Scientist: Which surface of the target does this antibody Fv cover?

Colleague: A patch of a bacterial type II toxin-antitoxin system HicA family toxin, made of helices, a short loop between strands and the C-terminus. All structures and outcomes here are model predictions, untested by experiment.

Scientist: Here are the sequences, numbered sequentially along each chain.

Target: MRRRHQRTLERMRAVPTPADIRWAEIASLLNALGVVLVERAGSRVQLVKGSDSIVVHKPHPSPETRRETVRDILRFIERIEG

Starting Fv: VH: QVQLVQSGAEVKKPGESVKVSCKASGYISTVGRMHWVRQAPGQGLEWMGWIRPADGKTQYNEKFKGRVTITADKSTSTAYMELSSLRSEDTAVYYCARLGRHSGYWGQGTTVTVSS VL: DIQMTQSPSSLSASVGDRVTITCKASQNINNYLAWYQQKPGKAPKLLISSASSLQSGVPSRFSGSGSGTDFTLTISSLQPEDFATYFCQQNYSDPRTFGQGTKVEIK

I'll label antibody residues heavy-chain or light-chain; the others are the target's. What does the first trial, heavy-chain V31H, L99F and G100H, do?

Colleague: Heavy-chain Val31, in CDR-H1, rests against Leu9 and Glu81. In CDR-H3, heavy-chain Leu99 and Gly100 graze Glu81 and Gly82, the glycine also Ile80. The variant is less likely to bind, by the model. Its placement is uncertain, so contacts offer no explanation.

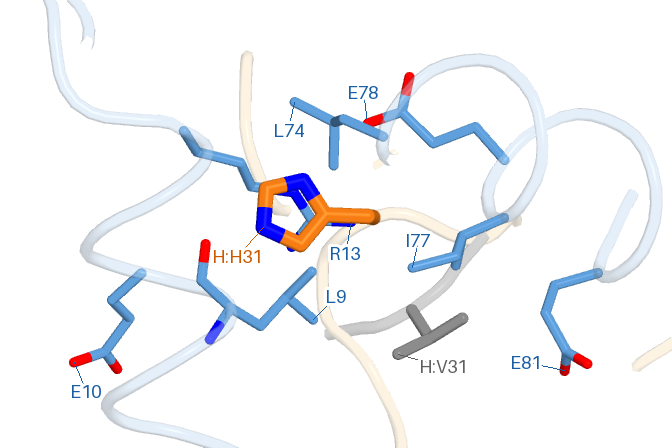
Heavy-chain V31H overlaid on the parent pose near Leu9 and Glu81, with old side chains gray, new ones orange and target residues blue. Throughout, dashed lines are the polar contacts of just the one model drawn; some don't hold up in repeat predictions, and the text doesn't count them.

Scientist: What about heavy-chain V31L, G32Y and S103D?

Colleague: Besides the valine's contacts, heavy-chain Gly32 brushes Arg13, Glu81 and Gly82, while heavy-chain Ser103 has no steady partner. Predicted affinity rises, and this becomes the parent sequence. The pose shifts: the leucine meets His5, Leu29 and Leu33, the tyrosine leans on Leu33, and the aspartate just reaches Lys49. Covering those greasy target leucines plausibly helps, though no substitution is tested alone.

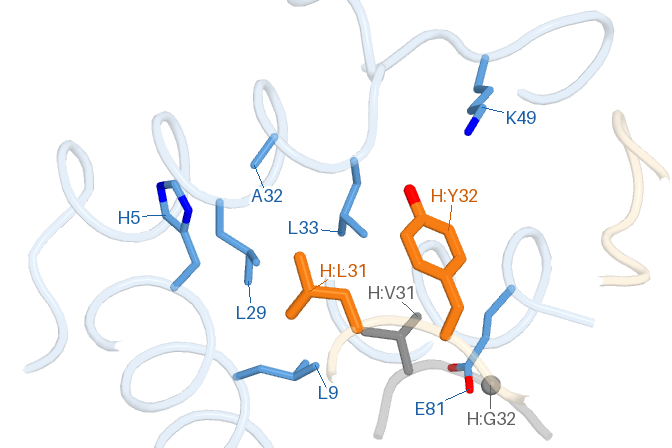
Heavy-chain V31L and G32Y with His5, Leu29 and Leu33.

Scientist: And heavy-chain R33K with G104A?

Colleague: Heavy-chain Arg33 forms a salt bridge with Glu81 and hydrogen-bonds to the Gly82 backbone; heavy-chain Gly104 has no lasting contact. Predicted affinity rises sharply, and both substitutions join the parent sequence. The lysine keeps the Gly82 bond and binds Glu81 through its own backbone, while the alanine stays clear. Heavy-chain Asp103 now pairs with Lys49, and heavy-chain Arg101 trades its Asp52 salt bridge for a bond to the Arg79 backbone. The slimmer lysine may let the loops settle around the C-terminus, but the alanine could contribute indirectly.

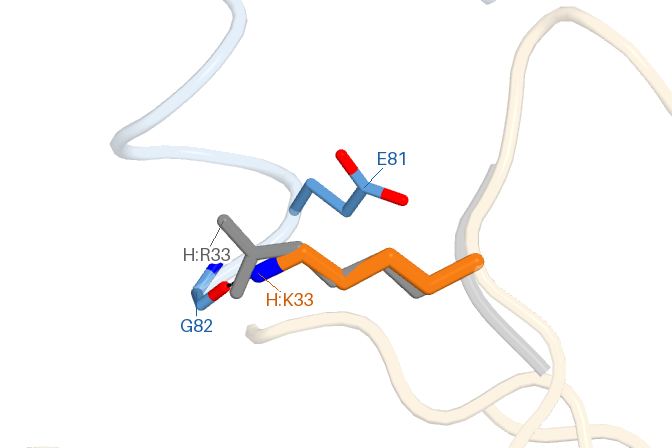
Heavy-chain R33K beside Glu81 and Gly82.

Scientist: How do heavy-chain T30S and G100W fare with light-chain R96N?

Colleague: Heavy-chain Thr30 hydrogen-bonds to Gln6, heavy-chain Gly100 skims Ile80 and Glu81, and light-chain Arg96 bonds to the Gly82 backbone. The model makes binding far less likely. No reliable pose emerges; added bulk or a lost positive charge near the terminal carboxylate could be responsible.

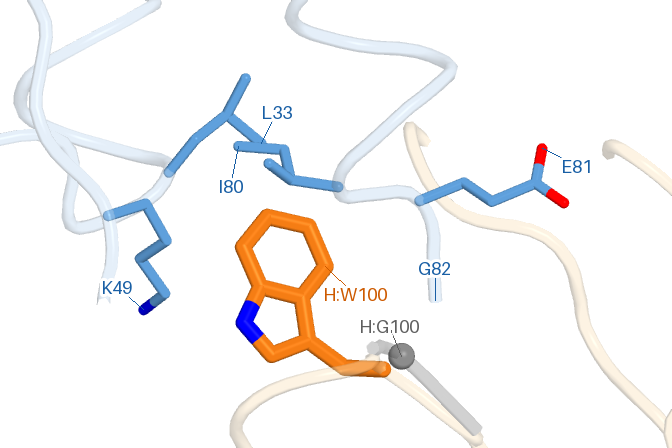
Heavy-chain G100W with Ile80, Glu81 and Gly82.

Scientist: Suppose we take heavy-chain T30N, G100Y and R101H.

Colleague: The threonine and glycine sit as before. Heavy-chain Arg101 hydrogen-bonds to the backbones of Arg79 and Ile80 and lies against Gly82. Predicted affinity falls steeply. The model cannot place this variant with confidence, leaving the cause open.

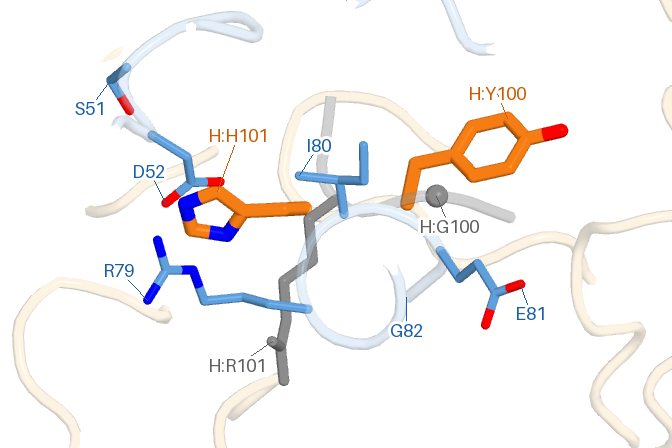
Heavy-chain R101H and G100Y near Arg79, Ile80 and Gly82.

Scientist: What happens with heavy-chain R52N and R101L plus light-chain Y32K?

Colleague: Heavy-chain Arg52, in CDR-H2, lies against Arg13 despite their like charges. Heavy-chain Arg101 holds the C-terminal stretch, and light-chain Tyr32 grazes Asp52 and Arg79. This variant is much less likely to bind, by the model. The asparagine hardly reaches Arg13, the new lysine pairs with Asp52, and the leucine keeps the Ile80 backbone bond but not the one to Arg79. Heavy-chain Lys33 also loses Glu81. A looser hold on the C-terminus may outweigh the new salt bridge.

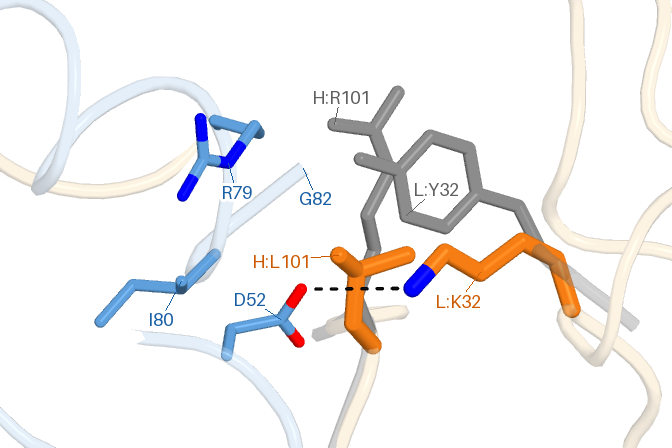
Heavy-chain R101L and light-chain Y32K with Asp52, Arg79 and Ile80.

Scientist: And heavy-chain R52Q with H102V?

Colleague: The arginine adjoins Arg13. Heavy-chain His102 nestles among Lys49, Gly50, Asp52 and Ile80, hydrogen-bonding to Asp52 and the Lys49 backbone. Predicted affinity drops a long way. There is no trustworthy pose, but a valine side chain cannot make those bonds, which may matter.

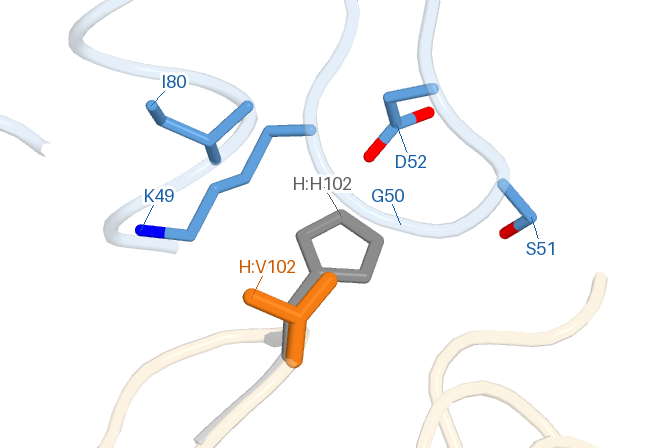
Heavy-chain H102V overlaid on the parent pose by Lys49, Asp52 and Ile80.

Scientist: How about heavy-chain R52Y, G100R and H102N?

Colleague: These replace the arginine beside Arg13, the glycine by Ile80 and the histidine at the target's loop. Binding becomes far less likely, by the model. The antibody sits differently, with the tyrosine on Arg79, the new arginine paired with Glu78 and the asparagine without a steady partner. The new contacts apparently cannot replace the original arrangement.

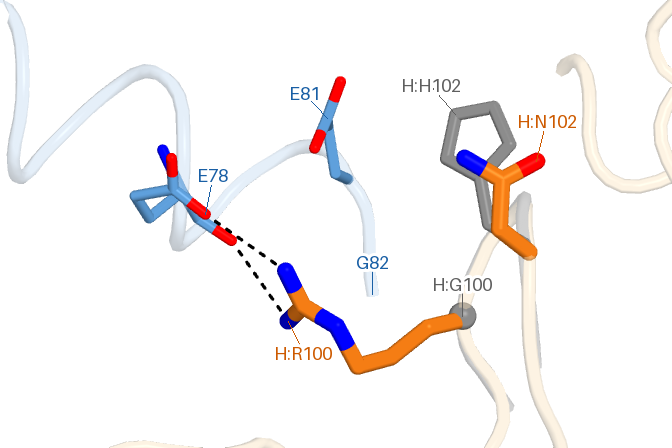
Heavy-chain H102N and G100R with Glu78, Glu81 and Gly82, the parent antibody overlaid on the new pose.

Scientist: What of heavy-chain L31V with light-chain Y32R?

Colleague: In the parent, the leucine touches His5, Leu9, Leu29 and Leu33, and the tyrosine lightly meets Asp52 and Arg79. There is a large fall in predicted affinity. Valine reaches only Leu9 and Leu33, the arginine finds no stable contact, and heavy-chain Thr30 swaps Gln6 for Arg13. Valine may be too short to fill this patch.

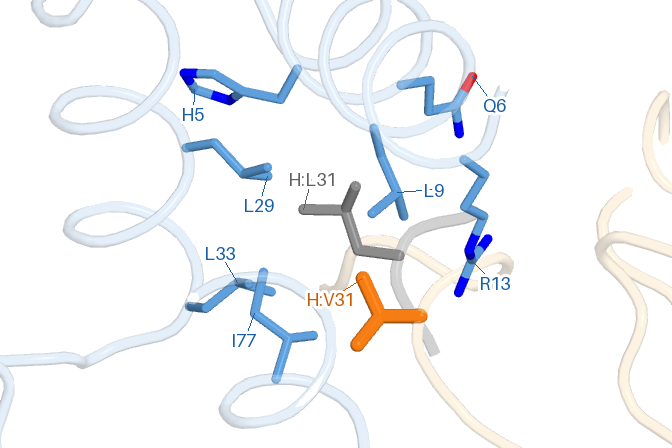
Heavy-chain L31V among His5, Leu9, Leu29 and Leu33.

Scientist: And heavy-chain T30R with H102A?

Colleague: The threonine bonds to Gln6, the histidine to Lys49 and Asp52. The model rates binding as much less likely. It finds no dependable placement, though alanine's lack of both a ring and polar side-chain atoms is a plausible factor.

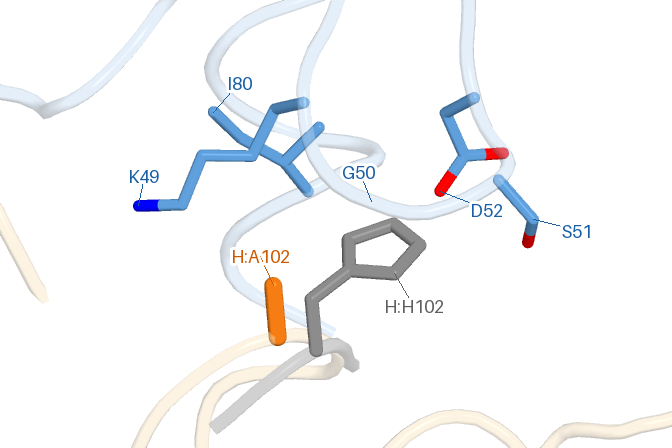
Heavy-chain H102A facing Lys49, Gly50 and Asp52.

Scientist: Where do heavy-chain L31F and light-chain R96H lead?

Colleague: The leucine occupies the patch around Leu29, and the arginine bonds to Gly82. Predicted affinity falls heavily. Phenylalanine touches His5, Gln6, Leu29 and Leu33 but misses Leu9, and heavy-chain Tyr32 leaves Leu33. The histidine merely brushes Gly82. Either a poorly fitting ring or the lost hydrogen bond could explain it.

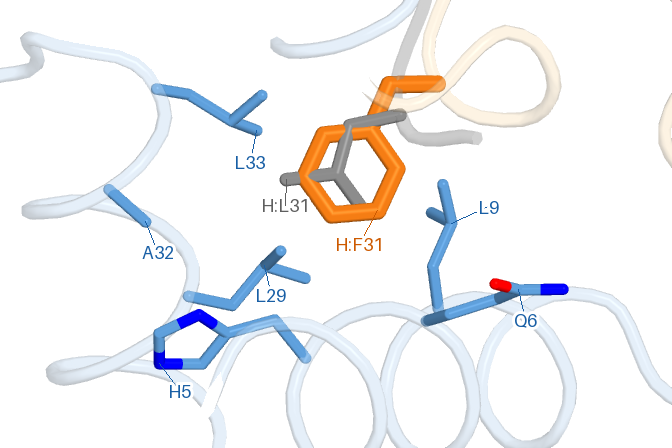
Heavy-chain L31F with His5, Gln6, Leu29 and Leu33.

Scientist: What if we restore starting residues with heavy-chain L31V, Y32G and D103S?

Colleague: The leucine and tyrosine cover the patch around Leu33, and the aspartate pairs with Lys49. The result is far less likely to bind, by the model. The pose shifts, with valine on Leu9 and Glu81, glycine skimming Gly82 and serine free. Heavy-chain Lys33 loses its hydrogen bonds, suggesting that its fit depends on this group.

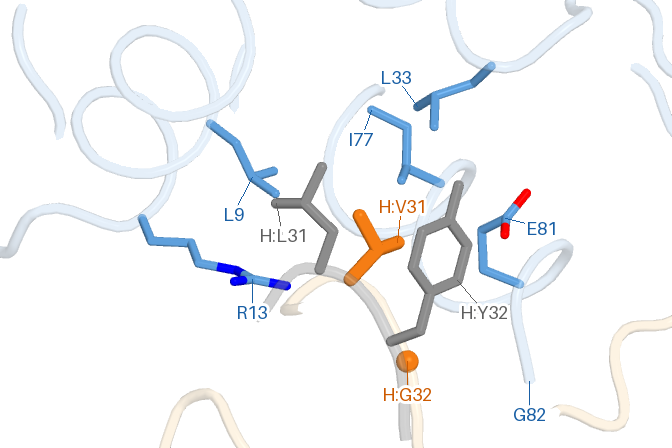
Heavy-chain L31V and Y32G near Leu9, Leu33 and Glu81, the parent antibody overlaid on the new pose.

Scientist: And heavy-chain K33I with R52K?

Colleague: The original lysine binds Glu81 and Gly82, and the arginine flanks Arg13. Predicted affinity falls sharply. The pose is unresolved, but isoleucine offers no charge or side-chain hydrogen bond to this acidic end of the target.

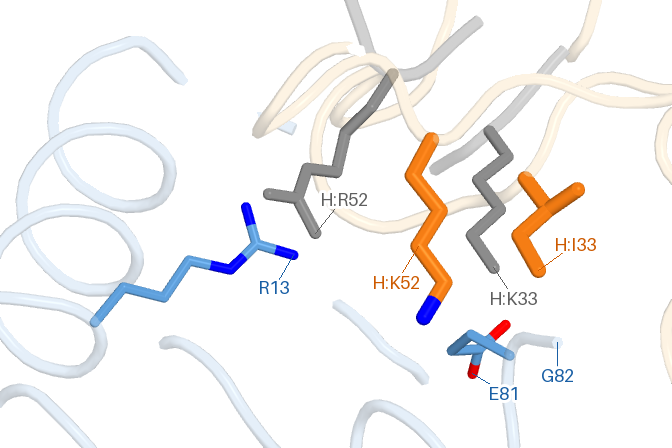
Heavy-chain K33I and R52K with Arg13, Glu81 and Gly82.

Scientist: How does heavy-chain G100F do with light-chain Y32N?

Colleague: The glycine is in slight contact with Ile80 and Glu81, the tyrosine with Asp52 and Arg79. By the model, the pair makes binding much less likely. Phenylalanine rests on Ile80 and Glu81 and asparagine hydrogen-bonds to Arg79, but heavy-chain Lys33 loses its backbone bond to Glu81. That loss may matter, though the contacts don't clearly explain so large a drop.

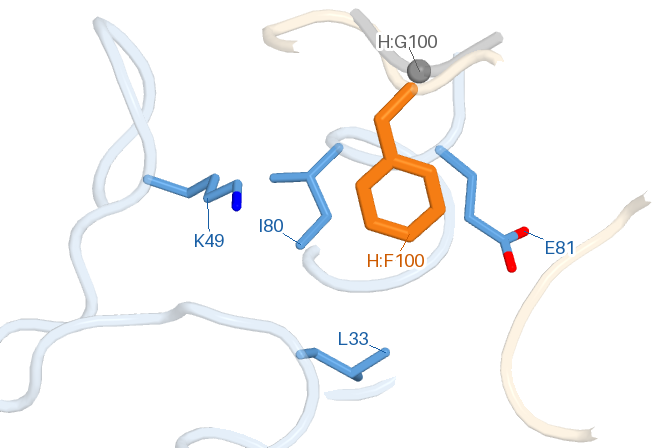
Heavy-chain G100F beside Ile80 and Glu81.

Scientist: What about heavy-chain G100I with light-chain N31Y and N91Y?

Colleague: All make only glancing contact: the glycine as before, light-chain Asn31 with Ser51, and light-chain Asn91 with Gly82. Predicted affinity ends up far lower. With no settled pose, crowding by the larger side chains is only a guess.

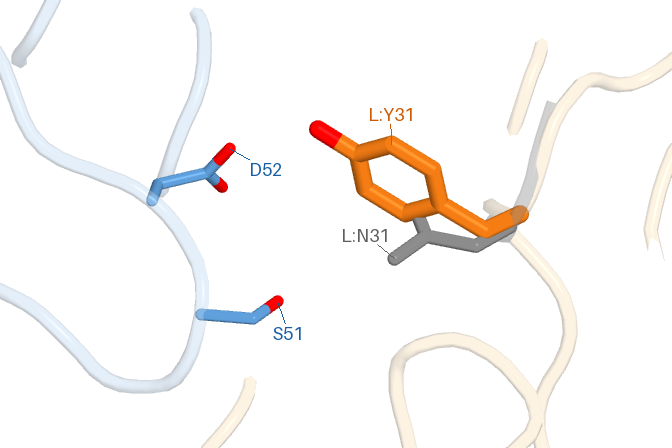
Light-chain N31Y overlaid on the parent pose near Ser51 and Asp52.

Scientist: And heavy-chain L99Y with G100K?

Colleague: Both original residues graze Glu81, the glycine also Ile80. The model finds binding far less likely. It gives no firm placement, so nothing shows the lysine pairing with Glu81.

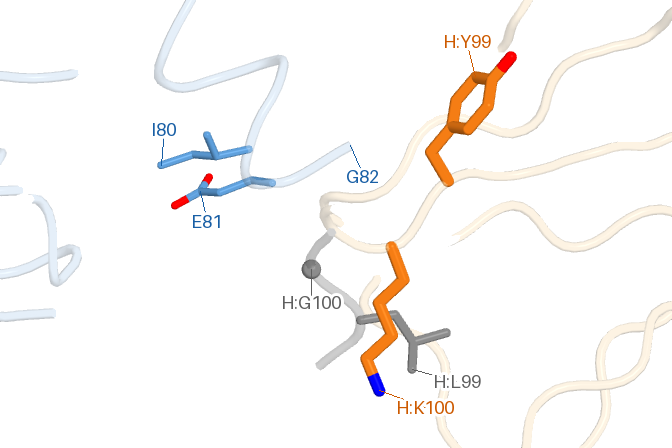
Heavy-chain G100K and L99Y near Ile80, Glu81 and Gly82.

Scientist: What about heavy-chain G100K with R101L?

Colleague: The glycine lies by Ile80 and Glu81, while the arginine bonds to the Arg79 and Ile80 backbones. Predicted affinity falls greatly. The pose is uncertain; losing the glycine's compactness or the arginine's polar tip could each be costly.

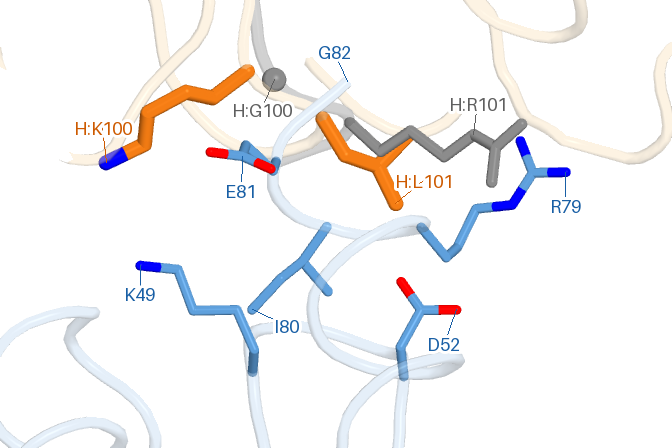
Heavy-chain R101L and G100K with Arg79, Ile80 and Glu81.

Scientist: So which design is best overall?

Colleague: The one from the third trial, carrying heavy-chain V31L, G32Y, R33K, S103D and G104A. Its modelled interface is confident, and its predicted affinity is far above the start's.

Final Fv: VH: QVQLVQSGAEVKKPGESVKVSCKASGYISTLYKMHWVRQAPGQGLEWMGWIRPADGKTQYNEKFKGRVTITADKSTSTAYMELSSLRSEDTAVYYCARLGRHDAYWGQGTTVTVSS VL: DIQMTQSPSSLSASVGDRVTITCKASQNINNYLAWYQQKPGKAPKLLISSASSLQSGVPSRFSGSGSGTDFTLTISSLQPEDFATYFCQQNYSDPRTFGQGTKVEIK

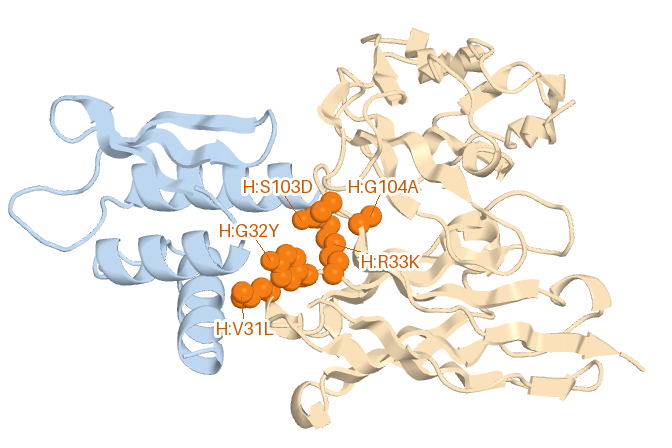
The final complex, target pale blue and antibody pale orange, with side chains differing from the start as orange spheres.

Scientist: What does this target want from a binder?

Colleague: The predictions favor hydrophobic cover for the patch around Leu9, Leu29 and Leu33, supplied by heavy-chain Leu31 and Tyr32, with heavy-chain Thr30 bonding to Gln6 nearby. At the C-terminal stretch they favor positively charged hydrogen-bond donors: heavy-chain Lys33 and Arg101, and light-chain Arg96. The Lys49 to Asp52 segment suits the polar ring of heavy-chain His102 and the negative charge of heavy-chain Asp103.

They disfavor valine or phenylalanine at heavy-chain position 31, large replacements for heavy-chain Gly100, and replacing heavy-chain Arg52, despite its like-charged neighbor. Since substitutions always come in groups, these preferences are inferences. In this model, new salt bridges do not make up for disturbing the hydrogen bonds around the target's C-terminus.